# Reading a nanobody interface on a DUF551 protein

The surface this nanobody covers is made of loops and neighboring strands, where aromatic and aliphatic side chains mix with polar and acidic ones. It belongs to a DUF551 domain-containing protein from Haemophilus parahaemolyticus. All structures and binding effects here are computed, not measured.

Target sequence: MSNWIKCSERLPEVIGEFNMSHSILLYGQEDVFEPFCIFIGYMIEGNRFYSDNGECENITHWQPLPEPPREK

Starting nanobody: QVQLVESGGGLVQAGDSLTLSCAASGRTSSIREMGWFRQHPGKEREFVASIDMGFGVLYYADSVKGRFTISRDDVKNMVYLQMNSLKPEDTAVYYCAALARDESDPTGRLTPYWGQGTQVTVSS

Numbering runs sequentially along each chain, not by an antibody scheme. Each variant is compared with the parent, the best design so far.

## 1. E to K at position 33

The binder's E33, in CDR1, rests against target M20. What does changing it to K do to the predicted strength of the complex?

It weakens it, and the parent stays. No reliable pose emerges, so contacts cannot explain the loss, though the reversed charge may play a part.

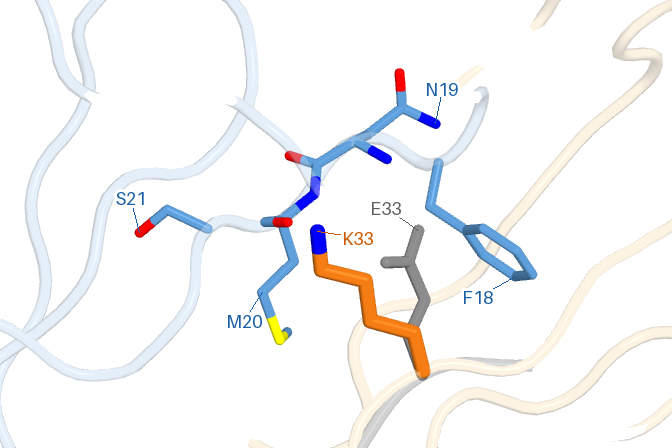
E to K at position 33, overlaid on the parent's pose near target F18, N19, M20 and S21, with the old side chain gray, the new one orange and target residues blue. The close-ups each come from a single predicted structure, whose polar contacts are dashed; only those that persist from model to model count as bonds in the text.

## 2. L to F at position 99

In CDR3, L99 packs against target I15 and F18. Imagine a binder differing only by F here: how would its predicted affinity compare?

It would be lower, so L stays. The variant's placement is uncertain, but a rigid ring may fit this hydrophobic spot less well than leucine's smaller, branched chain.

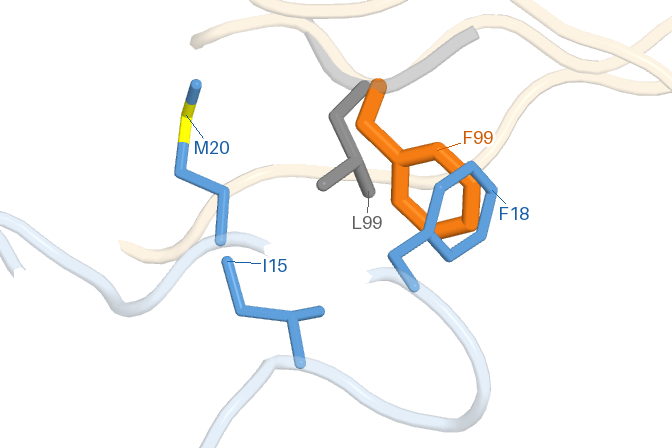
L to F at position 99, overlaid on the parent's pose beside target I15, F18 and M20.

## 3. V to M at position 57

V57, in CDR2, leans on target Y50. If we introduce M, should we expect the binder to improve?

No, a decline is predicted, and V is kept. There is no dependable pose to inspect. Methionine is also hydrophobic, so its extra length or flexibility may be the problem.

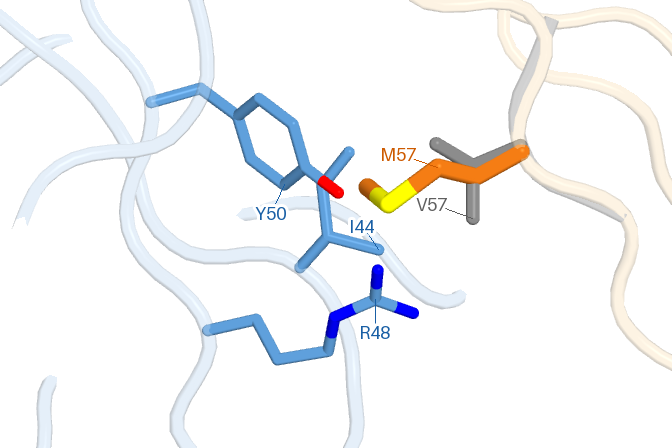
V to M at position 57, overlaid on the parent's pose near target I44, R48 and Y50.

## 4. E to D at position 33

The binder's E33 still touches target M20. Should a change to D go into an affinity-maturation round?

No, it is predicted to undermine binding, and the pose is again unresolved. Since both D and K fare worse, charge alone seems insufficient, and glutamate's particular reach may matter.

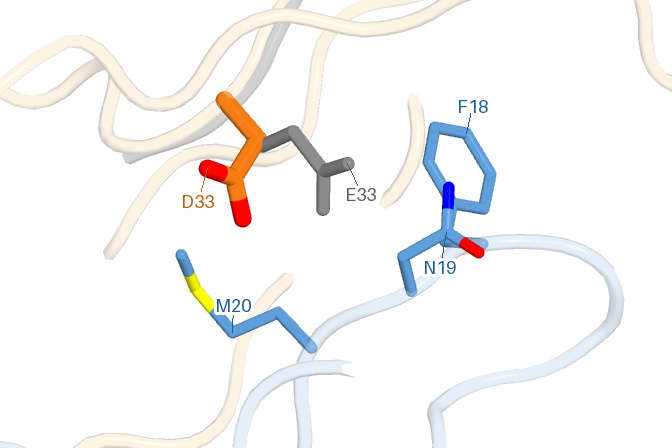
E to D at position 33, overlaid on the parent's pose near target F18, N19 and M20.

## 5. S to E at position 50

S50, in CDR2, only grazes target N19. What does E here do to the modelled complex?

It strengthens it, and this variant becomes the parent. E50 packs against target F18 and N19 and hydrogen-bonds to both the backbone and side chain of N19. The longer side chain probably reaches partners that serine cannot. Elsewhere, binder L99 gains target M20, while binder P112 and W114 lose F18.

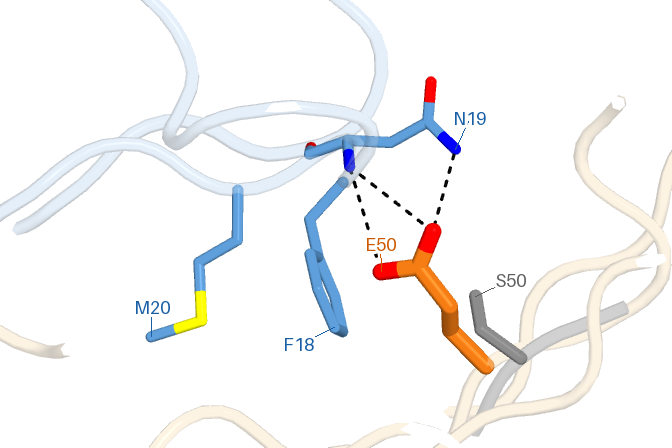
S to E at position 50, with target F18, N19 and M20.

## 6. G to R at position 54

The binder's G54, in CDR2, makes no consistent contact with the target. How would a version with R compare in predicted affinity?

It would be higher, and R54 is carried forward. The arginine lies against target D52 and forms a salt bridge with it. The binder's own D52 also gains packing on target M20 and Y42, and binder V57 reaches I44. The benefit may come from both the charge pairing and a better-seated loop.

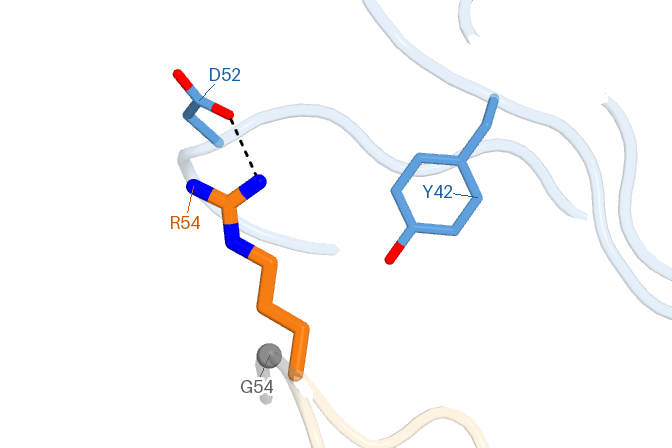
G to R at position 54, with target Y42 and D52.

## 7. R to A at position 109

R109, in CDR3, packs against target H22 and hydrogen-bonds to it. Should we expect an improvement from A?

No, the prediction is a decline, so R remains. Alanine scarcely reaches H22, and binder D52 loses its packing on target Y42. A methyl side chain likely leaves the histidine without a useful partner.

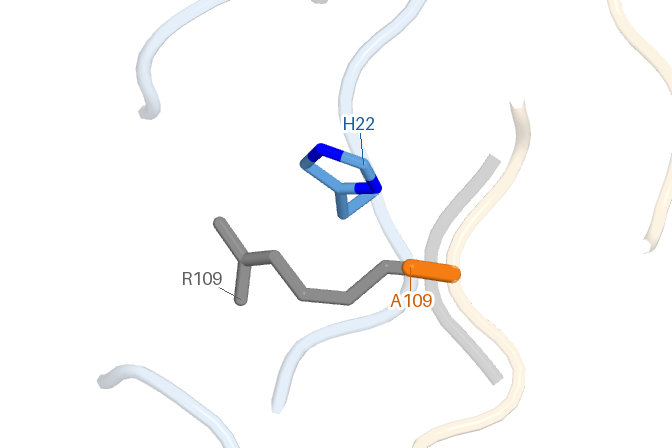
R to A at position 109, with target H22.

## 8. V to D at position 57

The binder's V57 now contacts both I44 and Y50 of the target. Does D here belong in a maturation round?

No, it is predicted to undermine binding severely. D57 still touches Y50 and adds a hydrogen bond to it, but loses I44 and sits near the negatively charged target E55. Binder E50 also loses its packing and side-chain hydrogen bond with target N19. Repulsion and the cost of placing a charge on a hydrophobic patch probably outweigh the new bond.

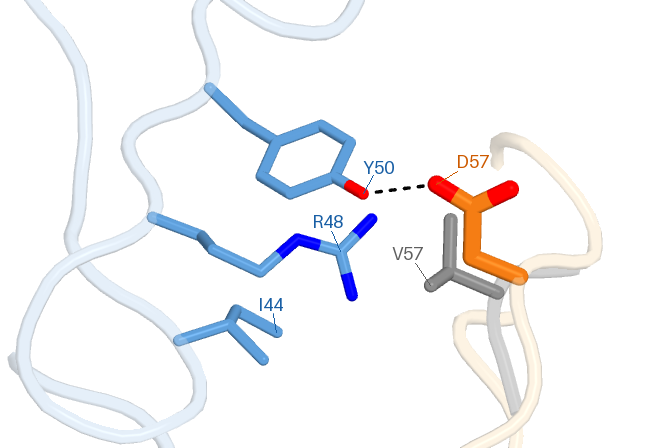
V to D at position 57, with target I44, R48 and Y50.

## 9. D to P at position 52

The binder's D52, in CDR2, packs on target M20 and Y42 and hydrogen-bonds to Y42. What does P do to the predicted strength of the complex?

It weakens it, and the parent stands. Proline touches only target I44. Binder F55 gains a backbone hydrogen bond to Y42, but binder R54 loses its packing on target D52, and V57 loses I44. Proline's constrained backbone may reshape the loop unfavorably.

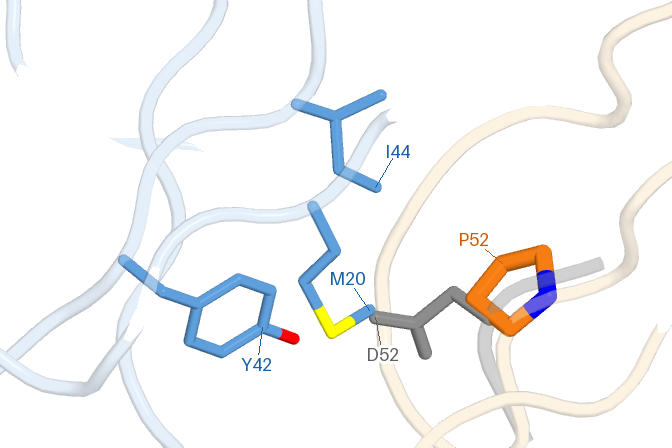
D to P at position 52, with target M20, Y42 and I44.

## 10. D to V at position 52

Start again from binder D52, with its contacts to target M20 and Y42. How would predicted affinity compare with V in its place?

It would be roughly unchanged, so the parent is kept. Valine packs on target M20 and I44 but misses Y42. Binder R54 trades its salt bridge with target D52 for a hydrogen bond to that residue's backbone. The hydrophobic packing plausibly offsets the lost polar contacts.

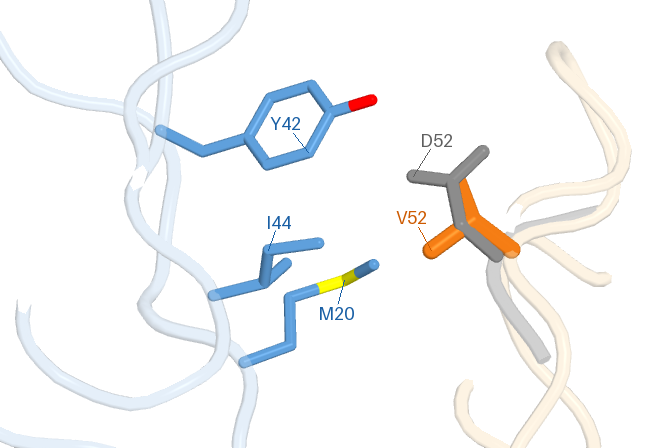
D to V at position 52, with target M20, Y42 and I44.

## 11. E to K at position 50

The binder's E50 touches target F18 and holds N19 through hydrogen bonds. If we introduce K, should we expect a better binder?

No, expect a steep predicted decline, so E50 stays. The nanobody adopts a different pose, with K50 against target M20 and Y42 and hydrogen-bonded to the backbone of S21. Lysine's amine cannot accept hydrogen bonds as a carboxylate does, which likely costs the hold on N19.

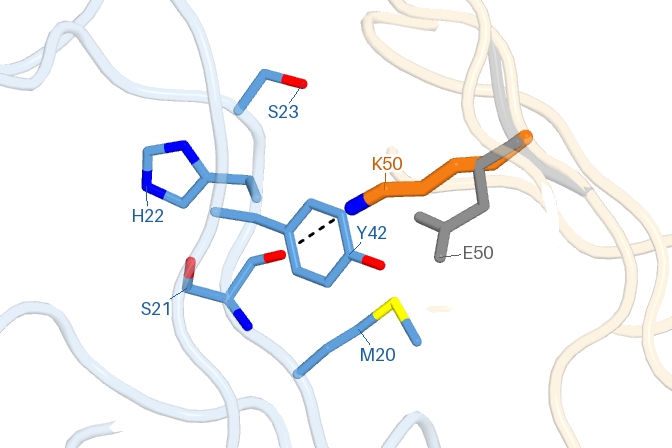
E to K at position 50, with the old binder overlaid on the new pose near target M20, S21, H22, S23 and Y42.

## 12. L to Y at position 99

The binder's L99 now sits among target I15, F18 and M20. Should Y go forward for maturation?

No, modelled binding suffers badly, and no trustworthy pose is found. With F also unfavorable, the likeliest reading is that aromatic rings are too bulky or too rigid here.

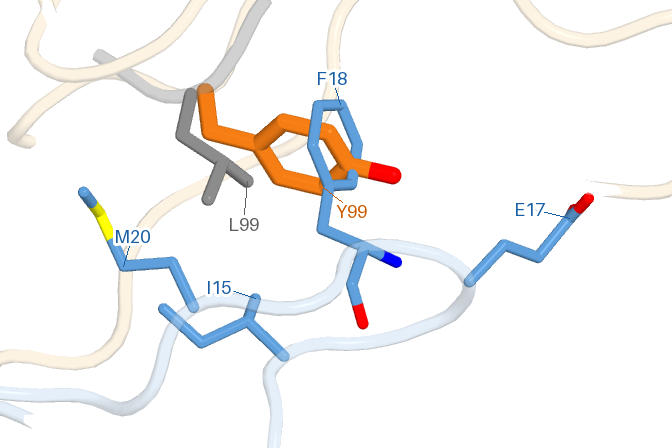
L to Y at position 99, overlaid on the parent's pose near target I15, E17, F18 and M20.

## 13. R to Y at position 109

The binder's R109 supplies packing and a hydrogen bond to target H22. What does Y do to the computed complex?

It weakens it greatly, so R is retained. The pose is too uncertain to show why. Taken with the alanine result, this suggests that arginine's long, flexible, polar side chain matters more than bulk alone.

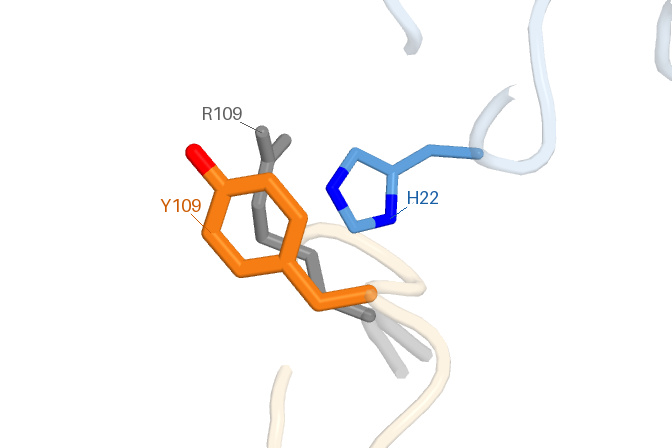
R to Y at position 109, with target H22.

## 14. P to K at position 106

P106, in CDR3, rests on target P68. Imagine K there instead: how would the expected affinity compare?

It would be about the same, and the parent is unchanged. Lysine only brushes P68, while binder Y59 picks up target N19. The contact between the two prolines appears to contribute little.

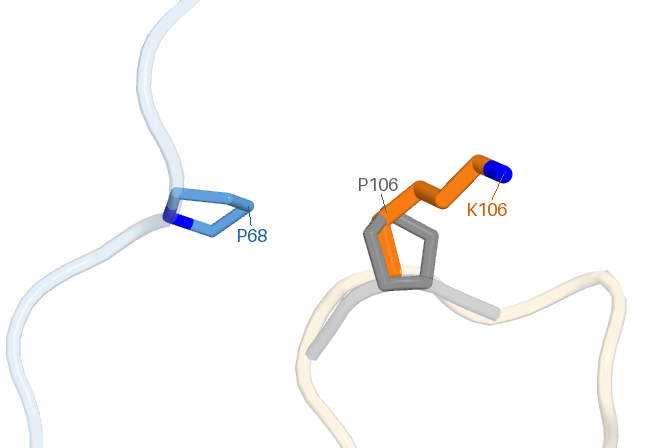
P to K at position 106, with target P68.

## 15. L to E at position 110

L110, in CDR3, packs on target I15, and its backbone hydrogen-bonds to target H22. Should we expect E to improve the binder?

No, a decline is predicted, and L stays. E110 touches target I15 and M20 and hydrogen-bonds to H22 and S23, while binder D52 loses M20. The new bonds probably fail to repay the cost of stripping water from a carboxylate beside hydrophobic residues.

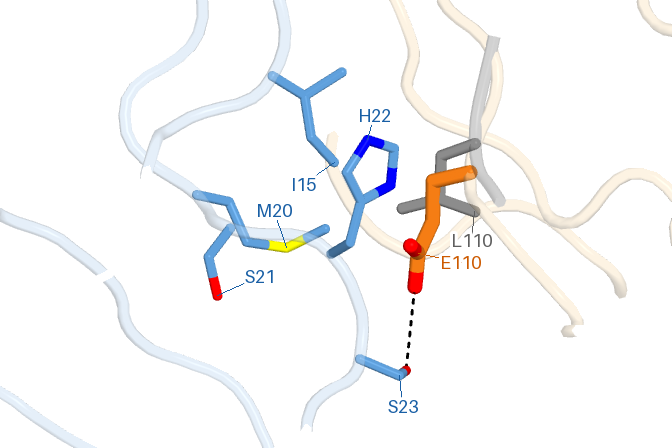
L to E at position 110, with target I15, M20, S21, H22 and S23.

## 16. D to L at position 52

The binder's D52 still lies against target M20 and Y42, with a hydrogen bond to the tyrosine. Should L enter the maturation round?

Yes, it is predicted to boost binding, and this variant becomes the parent. L52 packs on target M20, Y42 and Y50, and binder L110 gains M20. Leucine probably spans this patch better than the shorter valine or constrained proline. Binder R54 again swaps its salt bridge for a hydrogen bond to the backbone of target D52, so that bridge seems dispensable.

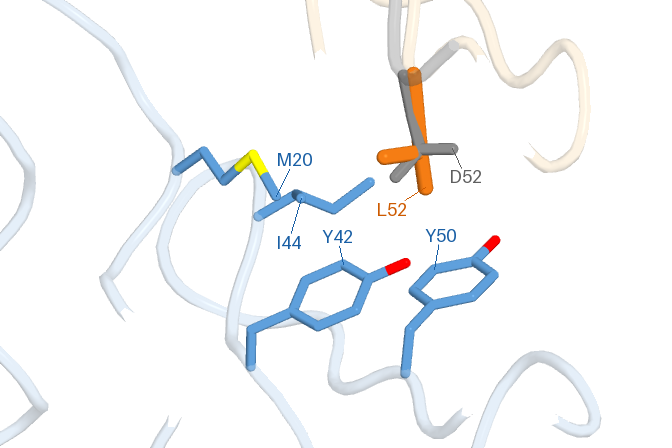
D to L at position 52, with target M20, Y42, I44 and Y50.

## 17. P to E at position 112

P112, in CDR3, touches target I15 in the current parent. What does E do to the predicted strength of the complex?

It strengthens it, and the change is kept. E112 packs on target I15 and F18, and binder E33 regains F18, although binder L52 loses M20. No new hydrogen bond or salt bridge explains the gain. Glutamate's reach or a freer backbone may help.

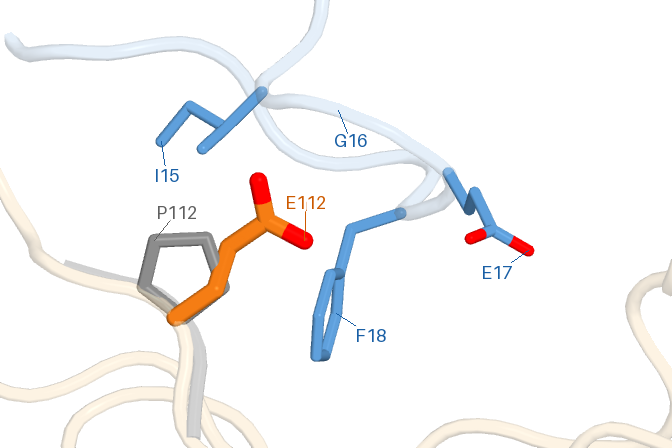
P to E at position 112, with target I15, G16, E17 and F18.

## The resulting design

The best design carries four changes: S to E at position 50, D to L at 52, G to R at 54 and P to E at 112. It is predicted to bind far better than the start, with a confidently modelled interface.

Final nanobody: QVQLVESGGGLVQAGDSLTLSCAASGRTSSIREMGWFRQHPGKEREFVAEILMRFGVLYYADSVKGRFTISRDDVKNMVYLQMNSLKPEDTAVYYCAALARDESDPTGRLTEYWGQGTQVTVSS

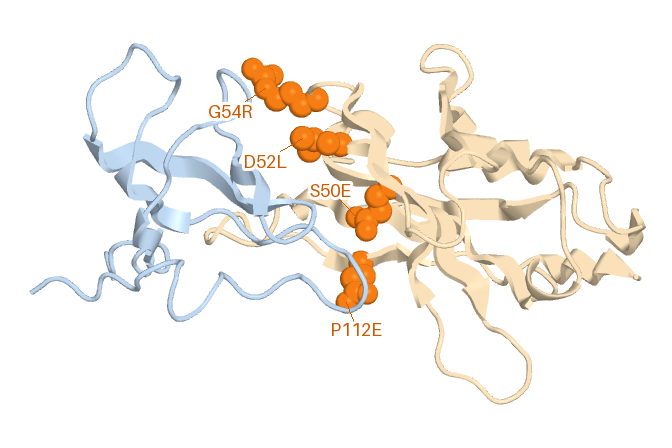
The whole final complex, with the target pale blue, the binder pale orange and side chains that differ from the start as orange spheres.

## What this target wants from a binder

The predictions favor close packing around the target loop bearing I15, F18 and M20. Binder L99 and L110 supply aliphatic side chains there, joined by E33 and E112. Framework F37 and W114 also cover F18, and framework R45 forms a salt bridge with target E17, though these positions are untested.

On the target strands bearing Y42 and Y50, the predictions favor leucine at binder position 52 and compact valine at 57. The preferred polar partners are glutamate at 50 for target N19, arginine at 109 for H22 and arginine at 54 for the region around target D52. Position 106 appears more forgiving.

The predictions argue against aromatic rings at 99, acids at 57 or 110, methionine at 57, proline at 52, lysine at 50 and the tested replacements of E33 and R109. An added hydrogen bond is not enough here when it brings a charge onto a hydrophobic patch.